The starting design is an antibody Fv modelled against a bacterial protein with a Phage-Barnase-EndoU-ColicinE5/D-RelE like nuclease 3 domain. Its heavy chain (HC) holds a loop near the target's N-terminus and the C-terminal tail, while its light chain (LC) lies along the first strand and a nearby helix. All structures and binding outcomes here come from computation rather than measurement.

Target sequence: MHESVLSRNGVPIRLTDERWAHITEEHCELAGMRLEALETVSNPSRILAGGDGELLAVREISANKHLVVVYREFENDGFIITAFLTSKTKSLNGRTQLWPS

Starting design: VH: EVQLQESGPSLVKPSQTLSLTCSVTGDSVTNILVSWIRKFPGNKLEYMGYIGYKGRINYHPSLKSRISITRDTSKNQYYLQLNSVTTEDTATYYCASLQDGVWGAGTTVTVSS VL: DIVLTQSPATLSVTPGDSVSLSCRASQSVSFNLHWYQQKSHESPRLLIKYASTLVSGIPSRFSGSGSGTDFTLSINSVETEDFGMYFCQQQYNTPFTFGGGTKLEIK

Numbering is sequential along each chain, and residues without an HC or LC label belong to the target.

The first mutant combines HC N31I and LC S30N. In CDR-H1, HC Asn31 hydrogen-bonds to Ser101 and rests on Pro100; in CDR-L1, LC Ser30 bonds to Glu3. The predicted effect is negative. HC Ile31 keeps a backbone bond to Trp99 but cannot bond to Ser101, and LC Asn30 switches to the His2 backbone. Losing the original polar pairings probably hurts.

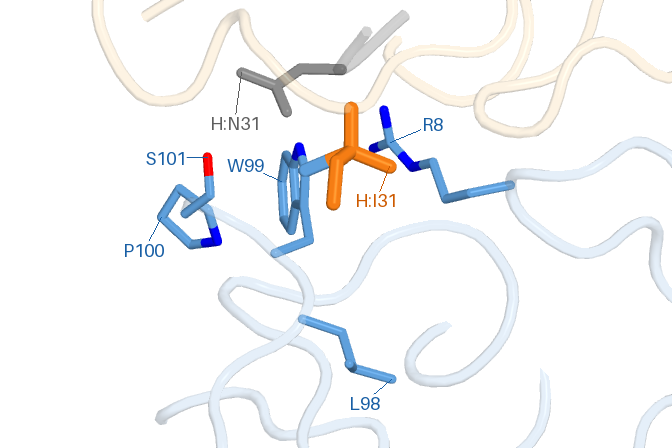
HC N31I near Trp99, Pro100 and Ser101, with the old side chain gray, the new one orange and target residues blue. Here and below, any dashes link polar atoms that lie close in one sampled model; the text goes by what most predictions agree on, which may be fewer bonds.

Next come HC L33K and LC Y92W. HC Leu33 leans on Asn9, while LC Tyr92 in CDR-L3 grazes His2 and Ser4. The pair ranks far worse, with no reliable binding mode. A charge beside the loop or a larger ring could be responsible.

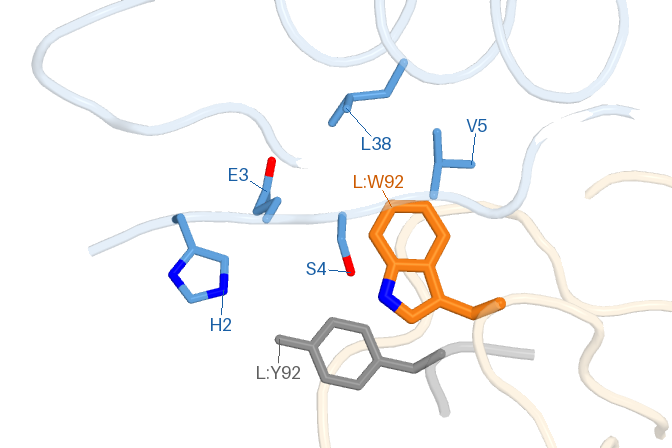
LC Y92W beside His2, Glu3 and Ser4.

HC G52Y, LC S30T and LC Y50N alter a CDR-H2 glycine brushing Asn9, the serine at Glu3, and a CDR-L2 tyrosine contacting Glu39 and Ser42. Together they are predicted to impair binding severely. The complex has no dependable pose; perhaps tyrosine cannot fit where glycine sat.

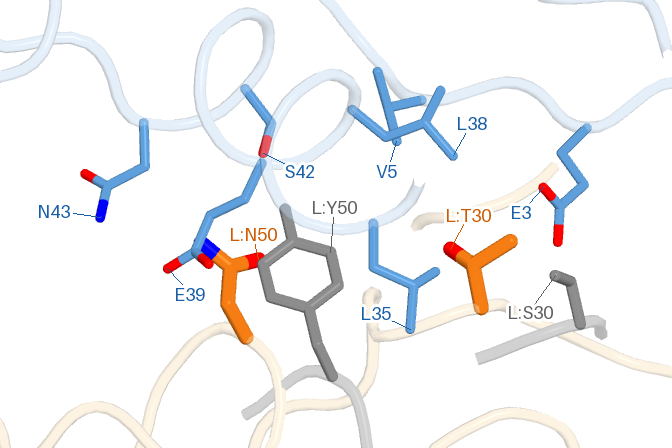
LC Y50N and LC S30T with Glu3, Glu39 and Ser42.

HC Y50K removes a hydrogen bond to the Gly10 backbone. It comes with LC F31W, at a ring against Glu3, Val5, Leu35 and Leu38, and LC N32D, at the fringe of Ser4 and Val5. This is computed to be highly unfavorable. Placement becomes uncertain, possibly through crowding or poorly accommodated charges.

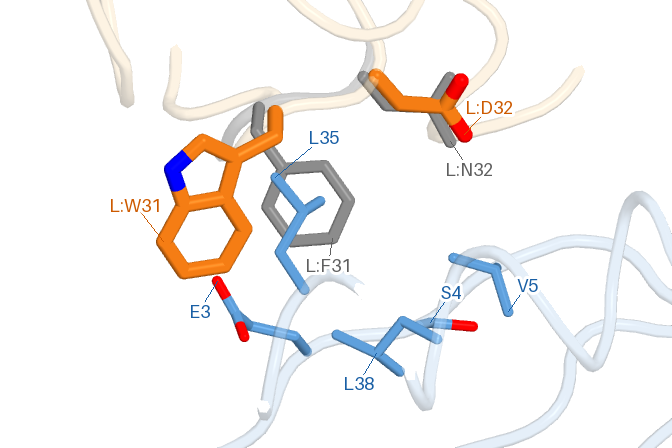
LC F31W and LC N32D near Glu3, Ser4 and Val5, overlaid on the earlier pose.

HC K54T and HC N58Y both lie in CDR-H2. HC Lys54 holds Asn9 through packing and a backbone bond, whereas HC Asn58 has no lasting partner. The mutant is far superior by the score and becomes the best design so far. HC Thr54 adds a hydrogen bond to Asn9, and HC Tyr53 now reaches Ile47 and Leu98. A short hydroxyl side chain plausibly suits the asparagine's amide, though HC Tyr58, still out of contact, may help indirectly.

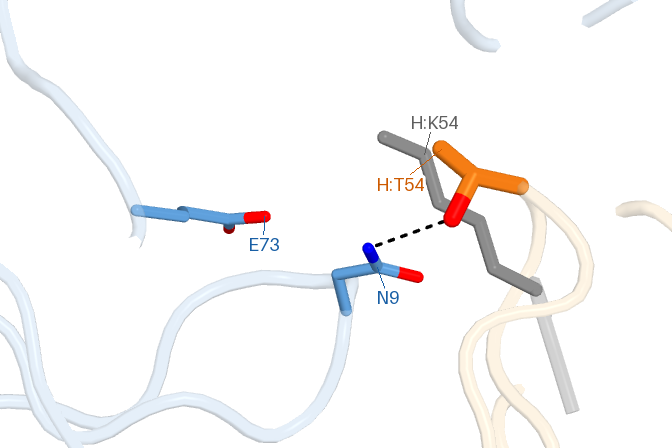
HC K54T with Asn9 and Glu73.

On that background, HC T54K reverts the threonine bonded to Asn9, and HC D100N neutralizes a CDR-H3 aspartate now only skimming Arg8. The result ranks worse. The added Asn9 bond disappears, as does HC Tyr53's reach to Ile47 and Leu98. This supports a role for threonine, although the lost charge may also matter.

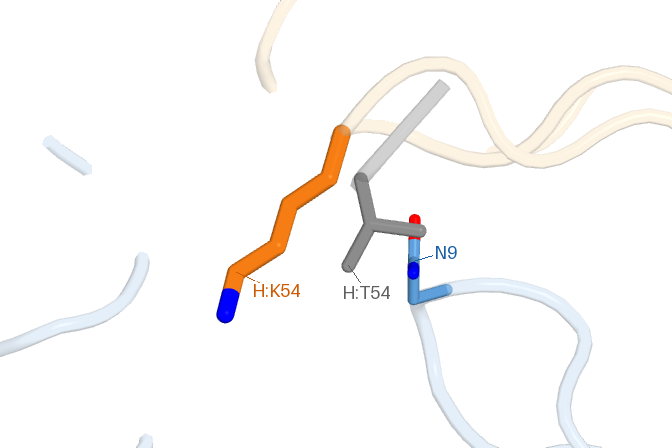
HC T54K at Asn9, with the old binder overlaid on the new pose.

HC R56V, LC Y92G and LC T94F follow. HC Arg56 lies on Asn9 and Val11 and bonds to the Phe74 and Glu75 backbone. LC Tyr92 engages His2, Ser4 and Arg14, while LC Thr94 has no regular contact. The predicted effect is strongly negative, and no convincing pose emerges. Shortening both contacting side chains may remove too much support.

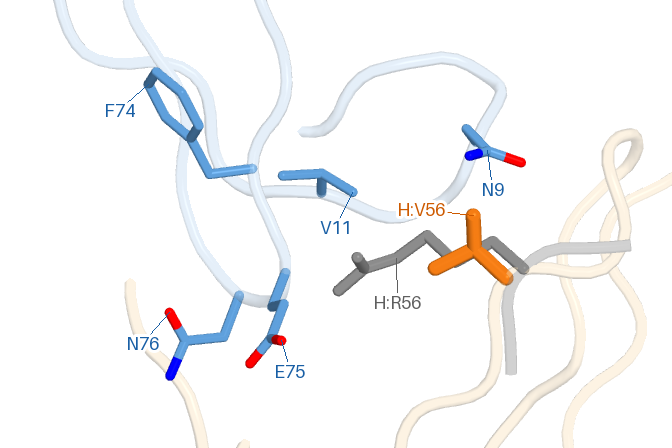
HC R56V near Val11, Phe74 and Glu75.

LC S30L changes a serine now only brushing the N-terminus, and LC F96K replaces a CDR-L3 ring on Leu6 and Pro12. This mutant is markedly inferior by the score. LC Leu30 meets Glu3, but LC Lys96 retains only Leu6, and HC Gln99 loses its hold on that residue. A charged amine is probably a poor cover for this nonpolar patch.

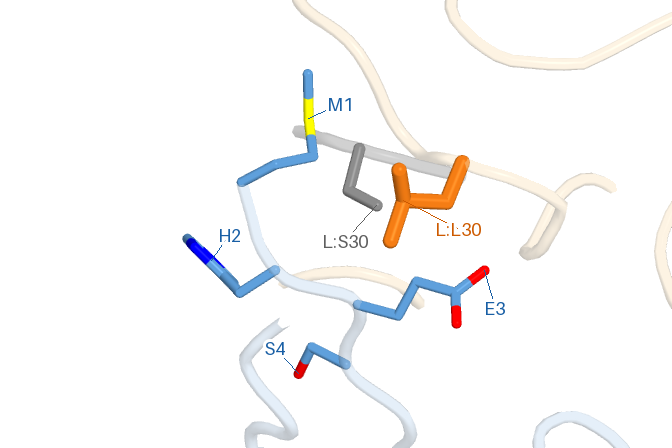
LC S30L beside Met1, His2 and Glu3.

HC T30D and LC F31Y replace a threonine bonded to Ser101 and a phenylalanine now resting on Glu3. They are predicted to improve binding, and both carry forward. HC Asp30 hardly reaches the tail, but LC Tyr31 lies against Met1 and His2 and bonds to the Met1 backbone. A ring that can also hydrogen-bond may suit this exposed terminus.

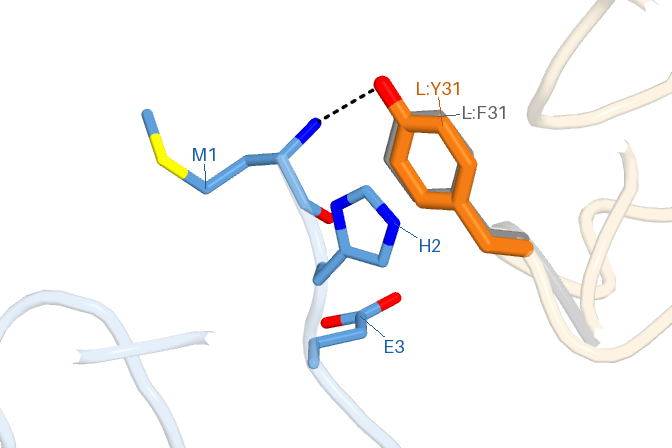
LC F31Y with Met1, His2 and Glu3.

With HC L33D and HC R56D, aspartates replace the leucine on Asn9 and Gly10 and the arginine bridging Val11 and the Phe74–Glu75 backbone. The mutant ranks much worse and cannot be placed reliably. Aspartate cannot donate arginine's hydrogen bonds and might be repelled by Glu75.

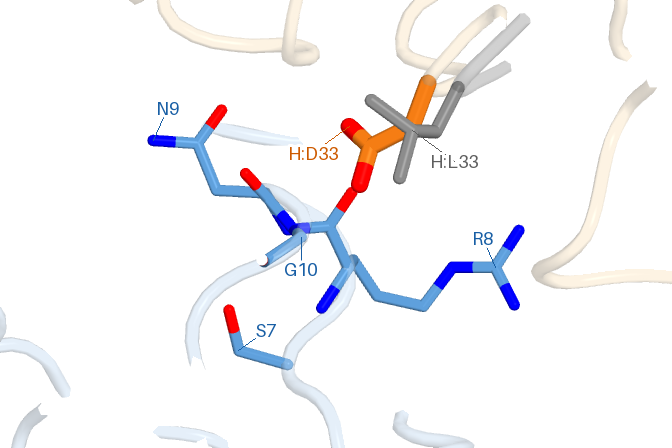
HC L33D near Asn9 and Gly10, overlaid on the earlier pose.

HC Y50D, LC T53K and LC F96W change the tyrosine bonded to Gly10, a CDR-L2 threonine without a steady partner, and the phenylalanine over Leu6 and Pro12. The combination is computed to be favorable and is now the best design so far. HC Asp50 gives up Gly10, but LC Lys53 forms a salt bridge with Glu39 and LC Trp96 covers Leu6 and Pro12. Charge pairing and a broader nonpolar surface could each contribute.

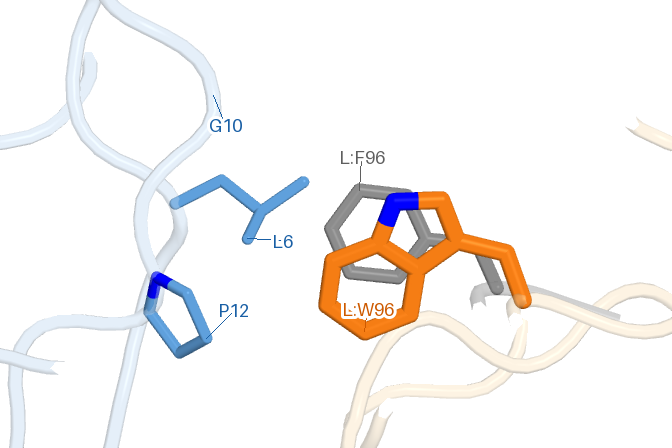
LC F96W with Leu6, Gly10 and Pro12.

HC D30W acts at the edge of Ser101, and LC Y31I removes the ring on Met1 and His2. The predicted effect is negative. HC Trp30 remains peripheral, and LC Ile31 only grazes Glu3 and Leu35. Releasing the N-terminus is the likelier cost.

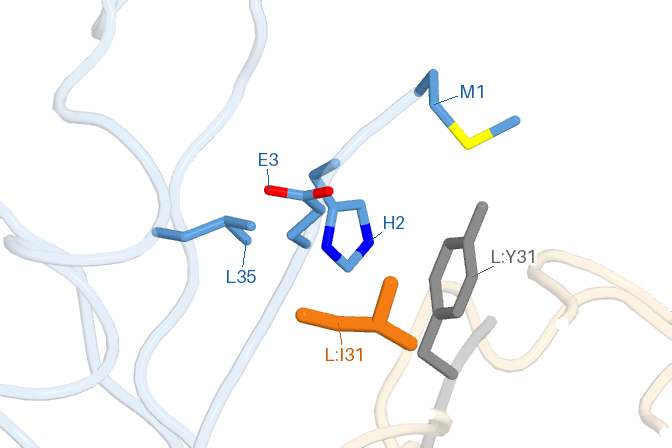
LC Y31I among Met1, His2, Glu3 and Leu35.

HC Y53F, LC Y50K and LC N93S come next. HC Tyr53 nestles among Arg8, Asn9, Ile47 and Trp99, LC Tyr50 now contacts Val5 and the Leu6 backbone, and LC Asn93 bonds to Arg14. The set is predicted to impair binding greatly. HC Phe53 preserves its contacts and adds Leu98, but both LC replacements disengage and HC Asp100 loses a salt bridge to Arg8. That points toward the LC substitutions, without isolating either.

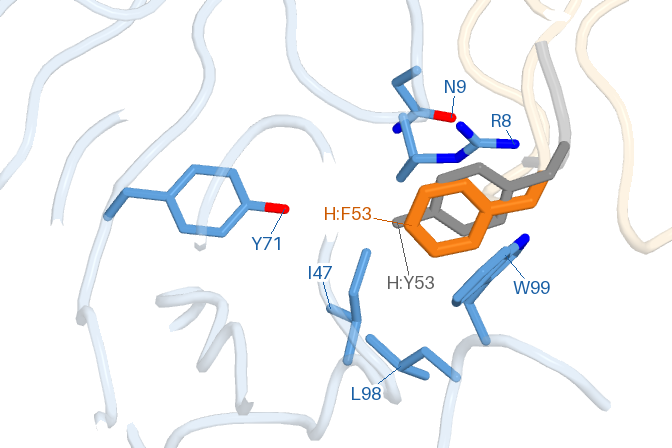
HC Y53F among Arg8, Asn9, Ile47, Leu98 and Trp99.

HC G52E, HC R56Q and LC Y92F affect the glycine beside Asn9, the arginine bonded to Asn9, Glu75 and Asn76, and the tyrosine engaging Glu3 and Arg14. This ranks far worse, without a trustworthy pose. As with HC G52Y, a side chain may crowd the loop, though lost hydrogen bonds are another candidate.

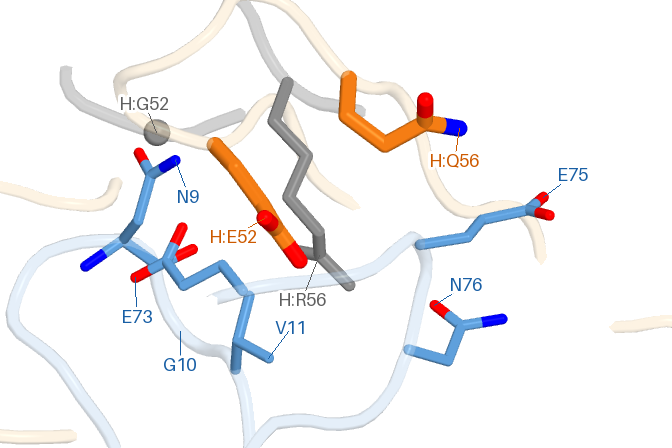
HC R56Q and HC G52E near Asn9, Glu75 and Asn76, overlaid on the earlier pose.

HC R56P replaces that same arginine, alongside LC S30G at Glu3 and LC Y31E at Met1 and His2. The score is essentially unchanged, and the best design so far stays. HC Pro56 loses contact and LC Gly30 nearly does, but LC Glu31 bonds to the Met1 and His2 backbone, perhaps compensating. The arginine is thus dispensable here, so earlier declines cannot simply be blamed on its removal.

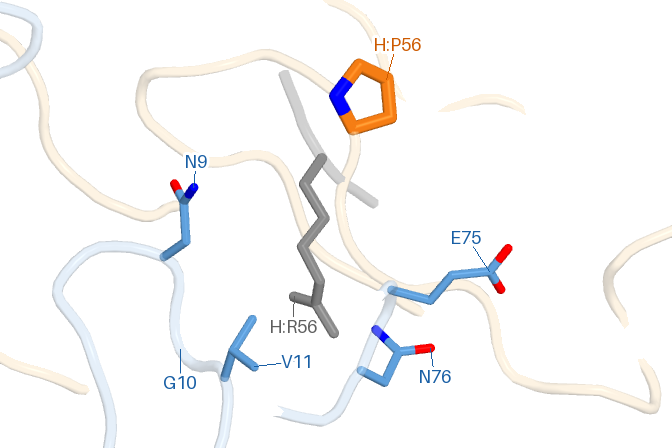
HC R56P with Asn9, Val11, Glu75 and Asn76.

HC L33N and HC Y53W change the leucine on Asn9 and Gly10 and the ring between Arg8, Asn9, Ile47 and Trp99. The predicted effect is about neutral, so neither is kept. HC Asn33 retains Asn9, while HC Trp53 keeps the tyrosine's contacts and adds Leu98. The site seems to accommodate a larger aromatic.

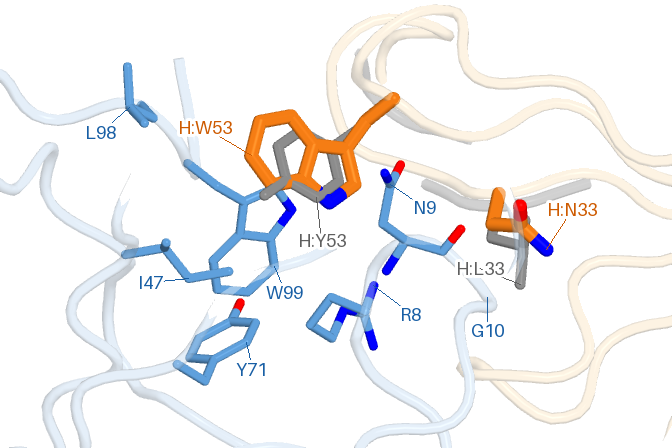
HC Y53W and HC L33N among Arg8, Asn9, Ile47, Leu98 and Trp99.

LC Y31S and LC N32Q replace the ring on Met1 and His2 and an asparagine bonded to Ser4. The mutant is inferior by the score. LC Gln32 bonds to the Ser4 backbone, but LC Ser31 has no stable contact and LC Tyr50 loses its Leu6 bond. Serine is probably too short to hold the terminus.

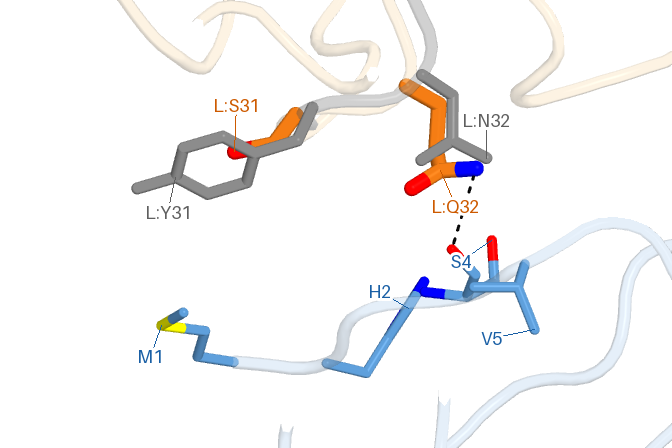
LC N32Q and LC Y31S with Met1, His2 and Ser4.

The best design overall carries HC T30D, Y50D, K54T and N58Y with LC F31Y, T53K and F96W. It ranks far better than the start and has a confidently predicted interface.

Final design: VH: EVQLQESGPSLVKPSQTLSLTCSVTGDSVDNILVSWIRKFPGNKLEYMGDIGYTGRIYYHPSLKSRISITRDTSKNQYYLQLNSVTTEDTATYYCASLQDGVWGAGTTVTVSS VL: DIVLTQSPATLSVTPGDSVSLSCRASQSVSYNLHWYQQKSHESPRLLIKYASKLVSGIPSRFSGSGSGTDFTLSINSVETEDFGMYFCQQQYNTPWTFGGGTKLEIK

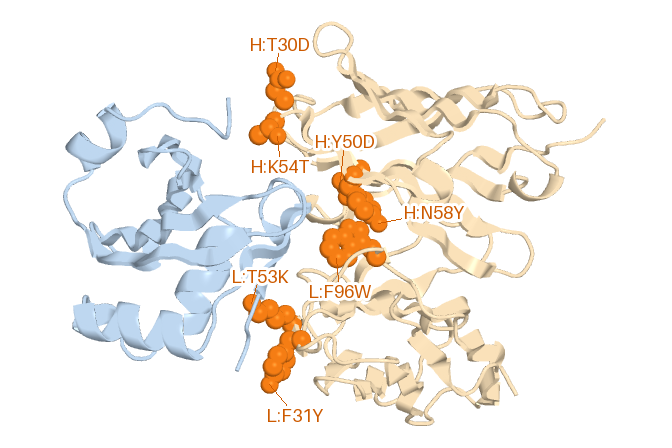
The final complex, with the target pale blue, the binder pale orange and side chains that differ from the start as orange spheres.

For this target, the predictions favor a close hold on the Arg8–Gly10 loop: a short hydrogen-bonding threonine at HC 54, an aromatic at HC 53, glycine at HC 52 and an uncharged residue at HC 33. HC Asn31 secures the C-terminal tail, and HC Asp100 pairs with Arg8. HC Arg56 makes extensive contacts but appears replaceable in some settings.

Along the first strand, they favor an aromatic at LC 96 over Leu6 and Pro12, tyrosines at LC 50 and 92, asparagines at LC 32 and 93, and a side chain at LC 31 able to reach and hydrogen-bond to the N-terminus. Lysine at LC 53 complements Glu39. Designs fare worse with bulk at HC 52, charge at HC 33, lysine at LC 50 or 96, or isoleucine or serine at LC 31. Every substitution was tested in combination, so these individual preferences remain inferences.